Target, the HicB protein from Desulfovibrionaceae: MNIMKYKDFIGEFEYDAEGRCFHGRVVNIRDTVTFEGASVPELEQALADSVEDYLEFCRDLGREPDKPFSGKFNIRLTPQNHRLVATAAKAVGKSLNAFASEALEREARALLG

Starting design, a minibinder of 92 residues: GNYSSGQVKLVKEVVREFLEILKKQGVSEKLIEKIRKDAEEVIEEAIKENKSIEAELVERKGRDYLVLIVEKGNEKETFIFAAKIWWIKIRQ

Predicted starting complex, target first:
């Protein structure tokens, strides 16, 4: 996994052999902030510049920048699956939120190792 | 709902114009495609949730941004799209 950080922002990047350059995106916010460079040092500078430009643009708009993951998001389930998950949570003595958050973390850890 | 096919078409045209600006600035096709997919996802979610959507191209201090504005009732949400190539490479 190719990641680099600037402040609380996490950039994920990959190398493009055809273009002979690195491409990156900030992955822990909903806004789309991208960066690219020809070397890792240039890519690190591009990430920092892109984040600072983004923060300044938000300030100029009077808009709060996206906070790096708040821990909250919305999920949409079918009515049948909503009942299934809620019933399962109750059966093990957990709130729906606690049951779901633990299951999501477990699945993410299993996938990412 | 609260959108029309004409309004969505206008928003998609603004998105396409933003992507062309980025292409002229030397942003890679791979990043352009990622930005396109993110913008389309915002549009599709707005349609699915019966929310209005508008697009604005904003130039500030020599940089170009796309802002998608999604509204329903008193709720307003904005999505900002920006790309950065390391400055020295762009100027050369």

The site lay along a target strand, T32 to E36, and a neighbouring helix bearing D49, D53, Y54, E56 and F57. The binder's third strand paired with the target strand, its sheet covered F57, and its second helix faced target H23, R25 and T34. All structures and binding outcomes described here were computed, and none was measured in an assay.

Each step modified the parent sequence, meaning the best design up to that point. Substitutions always refer to the binder.

## Step 1: I80K

The I80K variant was predicted to associate with the target less readily than the parent sequence. Binder I80, on the third strand, had rested against target D31, Y54, F57 and R63 while its backbone bonded to D31 and T32. With lysine, the complex could not be modelled reliably. A positive charge was probably ill suited to aromatic rings and a nearby arginine.

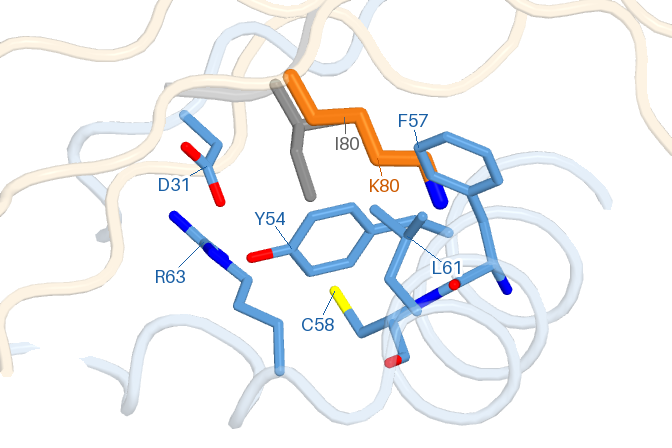
I80K superposed on the parent pose near target Y54, F57 and R63, with the old side chain gray, the new one orange and target residues blue. The close-ups each come from a single predicted structure, whose polar contacts are dashed; only those that persist from model to model count as bonds in the text.

## Step 2: S28T

S28T left predicted affinity essentially unchanged. The loop serine had hydrogen-bonded to target H23 and E36. Threonine kept the bonds to E36 and added packing there, but lost H23, while binder W86 lost its contacts with target E36 and E42. Gains and losses may have cancelled, and the serine was retained.

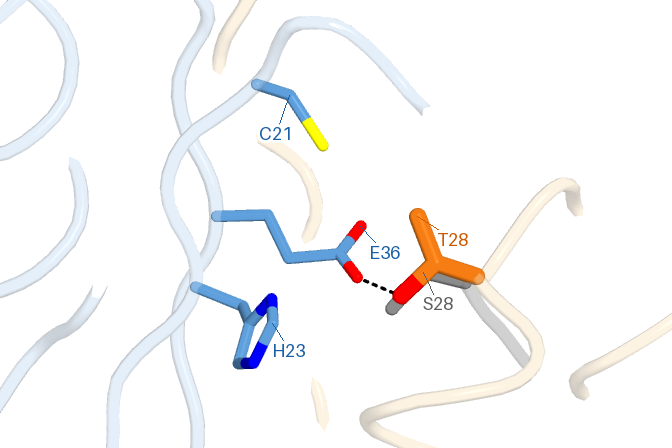
S28T beside target H23 and E36.

## Step 3: Y65H/K84H

For Y65H/K84H, the computed verdict on binding was favorable. On the binder's second strand, H65 preserved the tyrosine's packing against target F57 and also touched and hydrogen-bonded to D53. In the loop after the third strand, H84 gave up the lysine's salt bridge to target D53 but gained a hydrogen bond to D49 and contact with A46, keeping the backbone pairing.

Histidine offers both a flat ring and a hydrogen-bond donor, which plausibly suited this partly aromatic, partly acidic helix. Neither substitution was tested alone, so neither could take the credit. Both were carried forward.

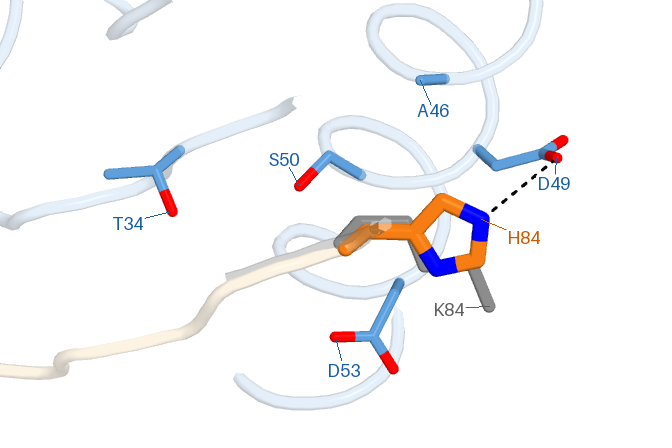
K84H among target A46, D49, S50 and D53.

## Step 4: K30D/I80M

Judged against the parent sequence, K30D/I80M greatly diminished predicted binding. Binder K30, on the second helix, had lain against target H23 and formed a salt bridge with D16, whereas aspartate made no lasting contact. M80 touched only target F57, without the isoleucine's backbone bonds, and the binder adopted a different pose. Charge repulsion from target D16 and disrupted strand pairing were both possible causes, but could not be separated. The pair was discarded.

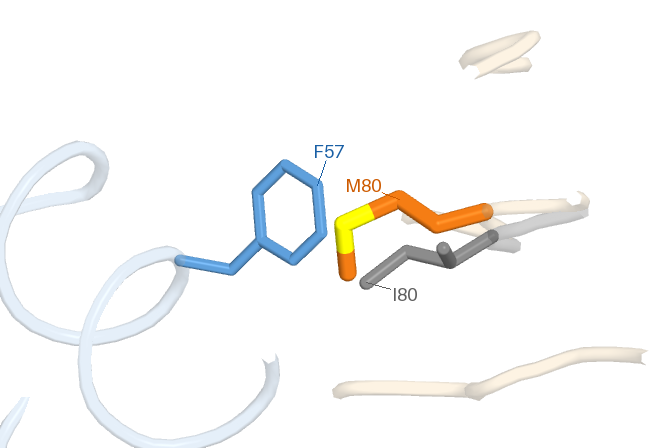
I80M near target F57, with the parent binder superposed on the new pose.

## Step 5: A82M

The A82M variant was expected to associate about as readily as the parent sequence. Alanine on the third strand had contributed backbone bonds to target T32 and T34. Methionine kept these and reached V33, Y54 and F57, although binder R60 and H84 lost packing against target D60 and D49, respectively. There was evidently room for a larger nonpolar group, but filling it brought no net benefit, and alanine stayed.

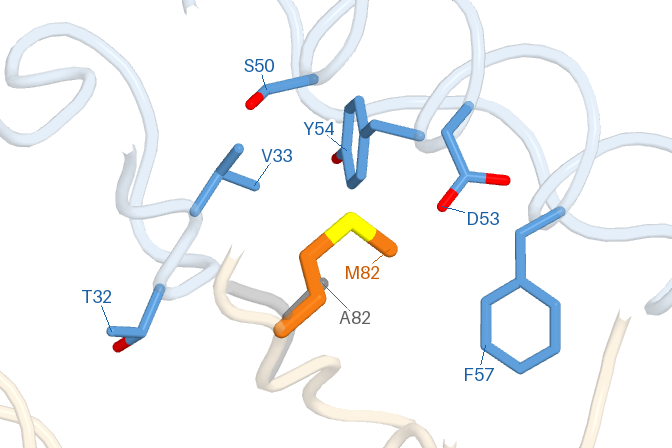
A82M near target V33, Y54 and F57.

## Step 6: L31I

L31I raised predicted affinity. Both leucine and isoleucine, on the binder's second helix, sat against target H23, T34 and E36, so the contacts did not explain the gain. Branching closer to the backbone may have fitted this surface more snugly. I31 entered the parent sequence.

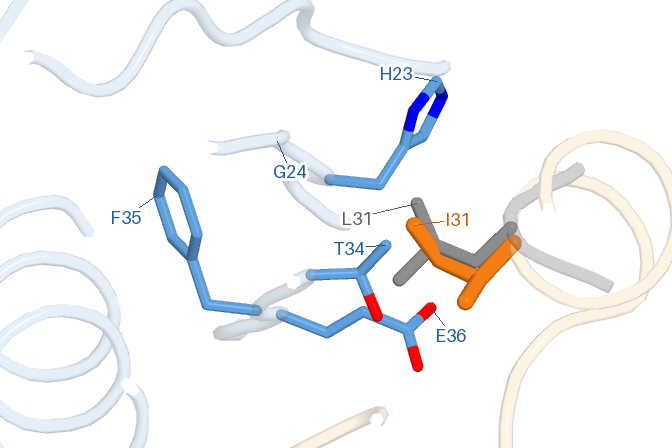
L31I against target H23, T34 and E36.

## Step 7: K34I

The modelled effect of K34I on binding was favorable. In the parent sequence, this lysine on the second helix lay against target R25, and isoleucine did the same. Elsewhere, binder R63 gained packing on target D53, while binder H84 lost a backbone bond to target E36. A likely explanation was that isoleucine kept the contact with the arginine without placing another positive charge beside it. The substitution was adopted.

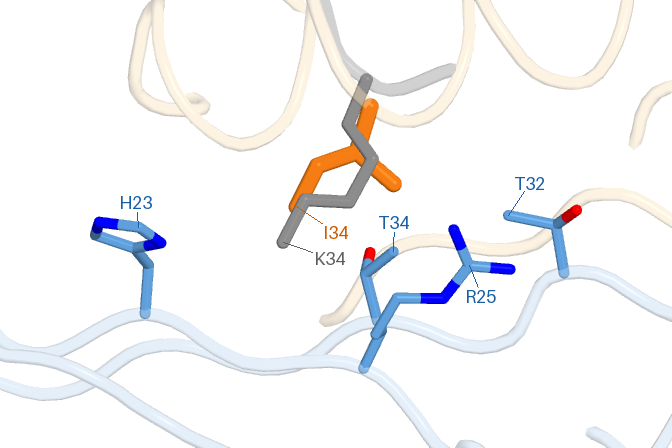
K34I near target R25, T32 and T34.

## Step 8: I80Q

Relative to the parent sequence, I80Q weakened computed binding. Glutamine preserved the backbone bonds and the contacts with target D31, Y54 and F57, and replaced packing against target R63 with a hydrogen bond. That bond apparently did not repay the cost of putting a polar amide against aromatic rings. Isoleucine was kept.

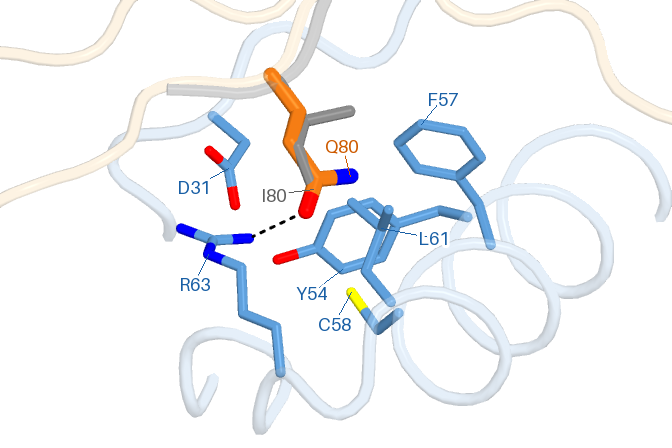
I80Q among target D31, Y54, F57 and R63.

## Step 9: K61L

The K61L variant was predicted to associate far less readily than the parent sequence. Binder K61, in the loop between the first two strands, had formed a salt bridge with target E56. Leucine found no stable partner, the pose shifted, and binder T78 lost its backbone bond to target R63. The charge pair may have helped hold the sheet in place over the target helix. The substitution was rejected.

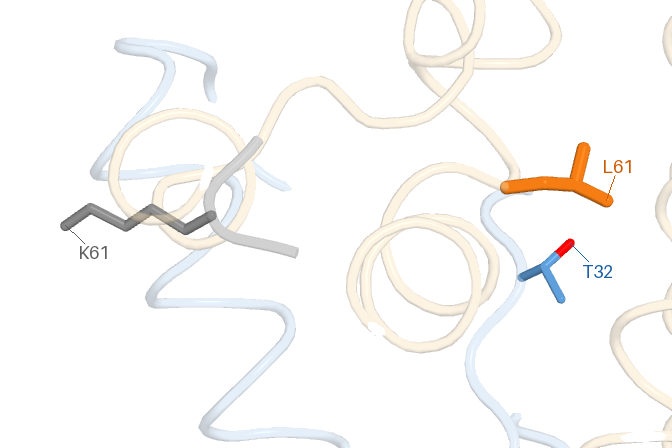
K61L with target T32, the parent binder being superposed on the new pose.

## Step 10: I80N

I80N sharply lowered predicted affinity. Asparagine maintained the strand pairing and added a hydrogen bond to target D31, but it no longer packed against target Y54 or R63. Binder F79 also lost contact with target R30, although binder T78 and I85 gained some packing. Shorter than glutamine and also polar, asparagine probably covered the aromatic patch even less well. The parent sequence stood.

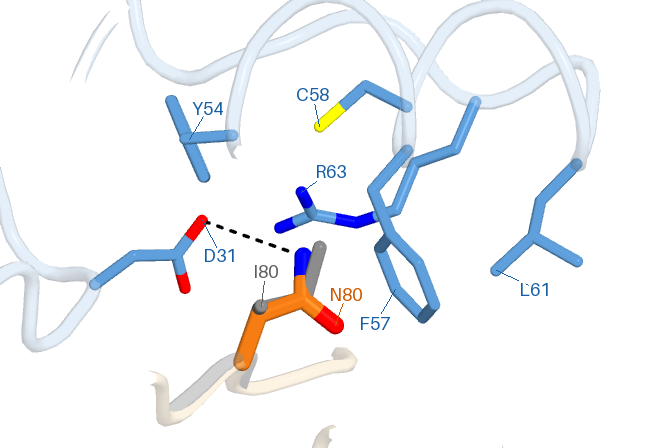
I80N near target D31, Y54 and F57.

## Step 11: T78Q

For T78Q, the computed verdict was neutral. Threonine on the binder's third strand had bonded to target R63 through both backbone and side chain, and glutamine kept only the backbone bond. The hydroxyl therefore seemed to contribute little. The substitution was not carried forward.

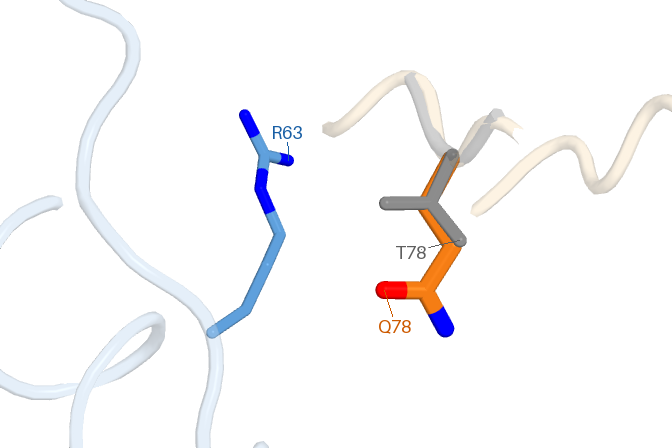
T78Q beside target R63.

## Step 12: I34M

Compared with the parent sequence, I34M made no appreciable difference to predicted binding. Methionine lay against target R25 as isoleucine had. Together with step 7, this suggested that an uncharged, nonpolar side chain mattered more here than its exact shape. Isoleucine remained.

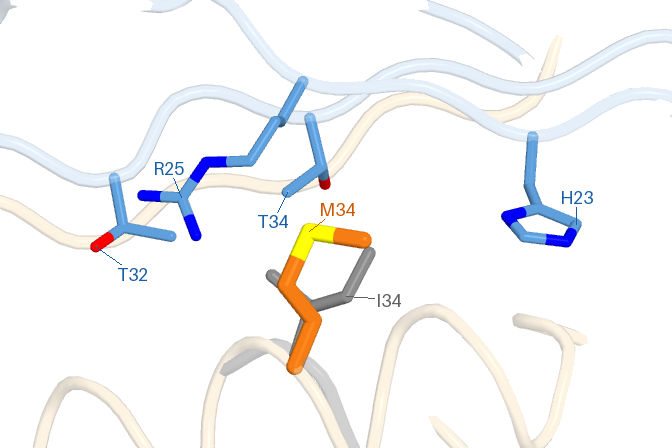
I34M near target H23 and R25.

## Step 13: I31K/D38R

The I31K/D38R variant was expected to associate much less readily than the parent sequence. Both substitutions lay on the binder's second helix. K31 kept the isoleucine's packing and added a hydrogen bond to target T34 and a salt bridge to E36. R38 lost the aspartate's salt bridge to target R25 and its contacts with T32, bonding instead to the backbone of target R30 and bringing its positive charge close to R25. Binder I34 also lost contact with that arginine.

Turning an attraction into a repulsion was a plausible cause, but a cost from confining lysine at position 31 could not be excluded. Neither substitution was kept.

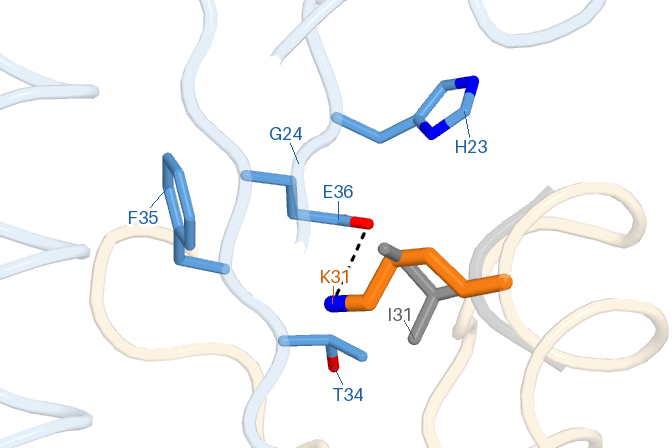
I31K against target H23, T34 and E36.

## Step 14: I80H

I80H reduced modelled affinity by a large margin. Histidine still touched target Y54, F57 and R63, but lost the packing on D31 and the backbone pairing with T32. The salt bridge from binder E77 to target R30 also disappeared. The rigid, polar ring may have fitted too poorly to let the strands lie together, and isoleucine was again retained.

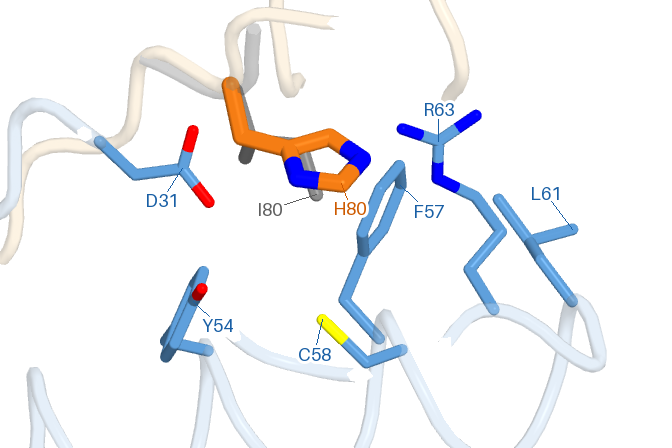
I80H among target Y54, F57 and R63.

## Step 15: W86P

The predicted effect of W86P on binding was favorable. This loop tryptophan had touched the target in the starting design, but had no persistent contact in the parent sequence, and proline made none either. The contacts thus offered no explanation, although proline may have restrained the loop. P86 was carried forward.

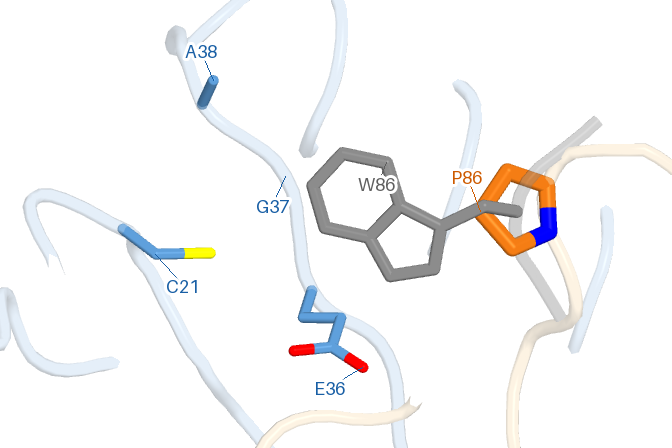
W86P near target E36, G37 and A38.

## Step 16: I35N

Judged against the parent sequence, I35N diminished predicted binding. The isoleucine, on the second helix, had only grazed target T32 and T34. Asparagine hydrogen-bonded to target T34, and binder I34 and T78 gained contacts, but binder A82 lost a backbone hydrogen bond to that same threonine. The amide may have competed with the strand for T34, or supported the binder's own fold less well. It was not adopted.

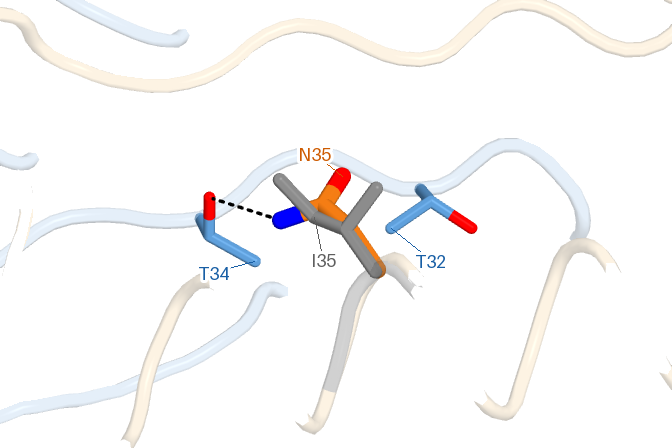
I35N beside target T32 and T34.

## The resulting design

The best design combined L31I/K34I/Y65H/K84H/W86P. It was predicted to bind far better than the starting design, and its interface was modelled with confidence.

Final sequence: GNYSSGQVKLVKEVVREFLEILKKQGVSEKIIEIIRKDAEEVIEEAIKENKSIEAELVERKGRDHLVLIVEKGNEKETFIFAAHIPWIKIRQ

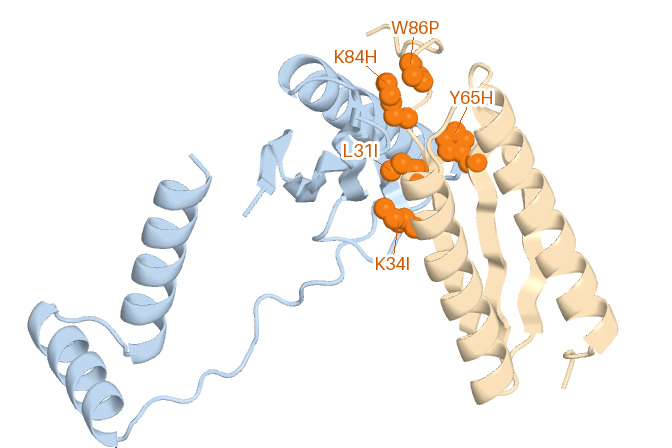
The final complex, with the target pale blue, the binder pale orange and the side chains that differ from the start shown as orange spheres.

## What the target favored

The predictions favored a binder strand paired with target T32 to T34 through the backbones of positions 80, 82 and 84. Binder I80 was the most thoroughly supported requirement: it covered target Y54 and F57, and every polar or charged replacement fared worse, even when it added a hydrogen bond. Binder V58, H65 and V67 also covered F57.

Along the acidic target helix, the models favored positive or hydrogen-bonding partners: binder K61 for E56, R60 for E56 and D60, R63 for D53, and the jointly introduced H65 and H84 near D53 and D49. On the binder's second helix, they favored isoleucine at 31 and 35 and isoleucine or methionine at 34. K30 and D38 were best left in place, although each was changed only as part of a pair. Proline was preferred to tryptophan at 86, while positions 28, 78 and 82 tolerated the alternatives tried.

The changes to avoid, on these predictions, were polar side chains at binder positions 80 and 35, loss of the lysine at 61, and probably positive charge beside target R25.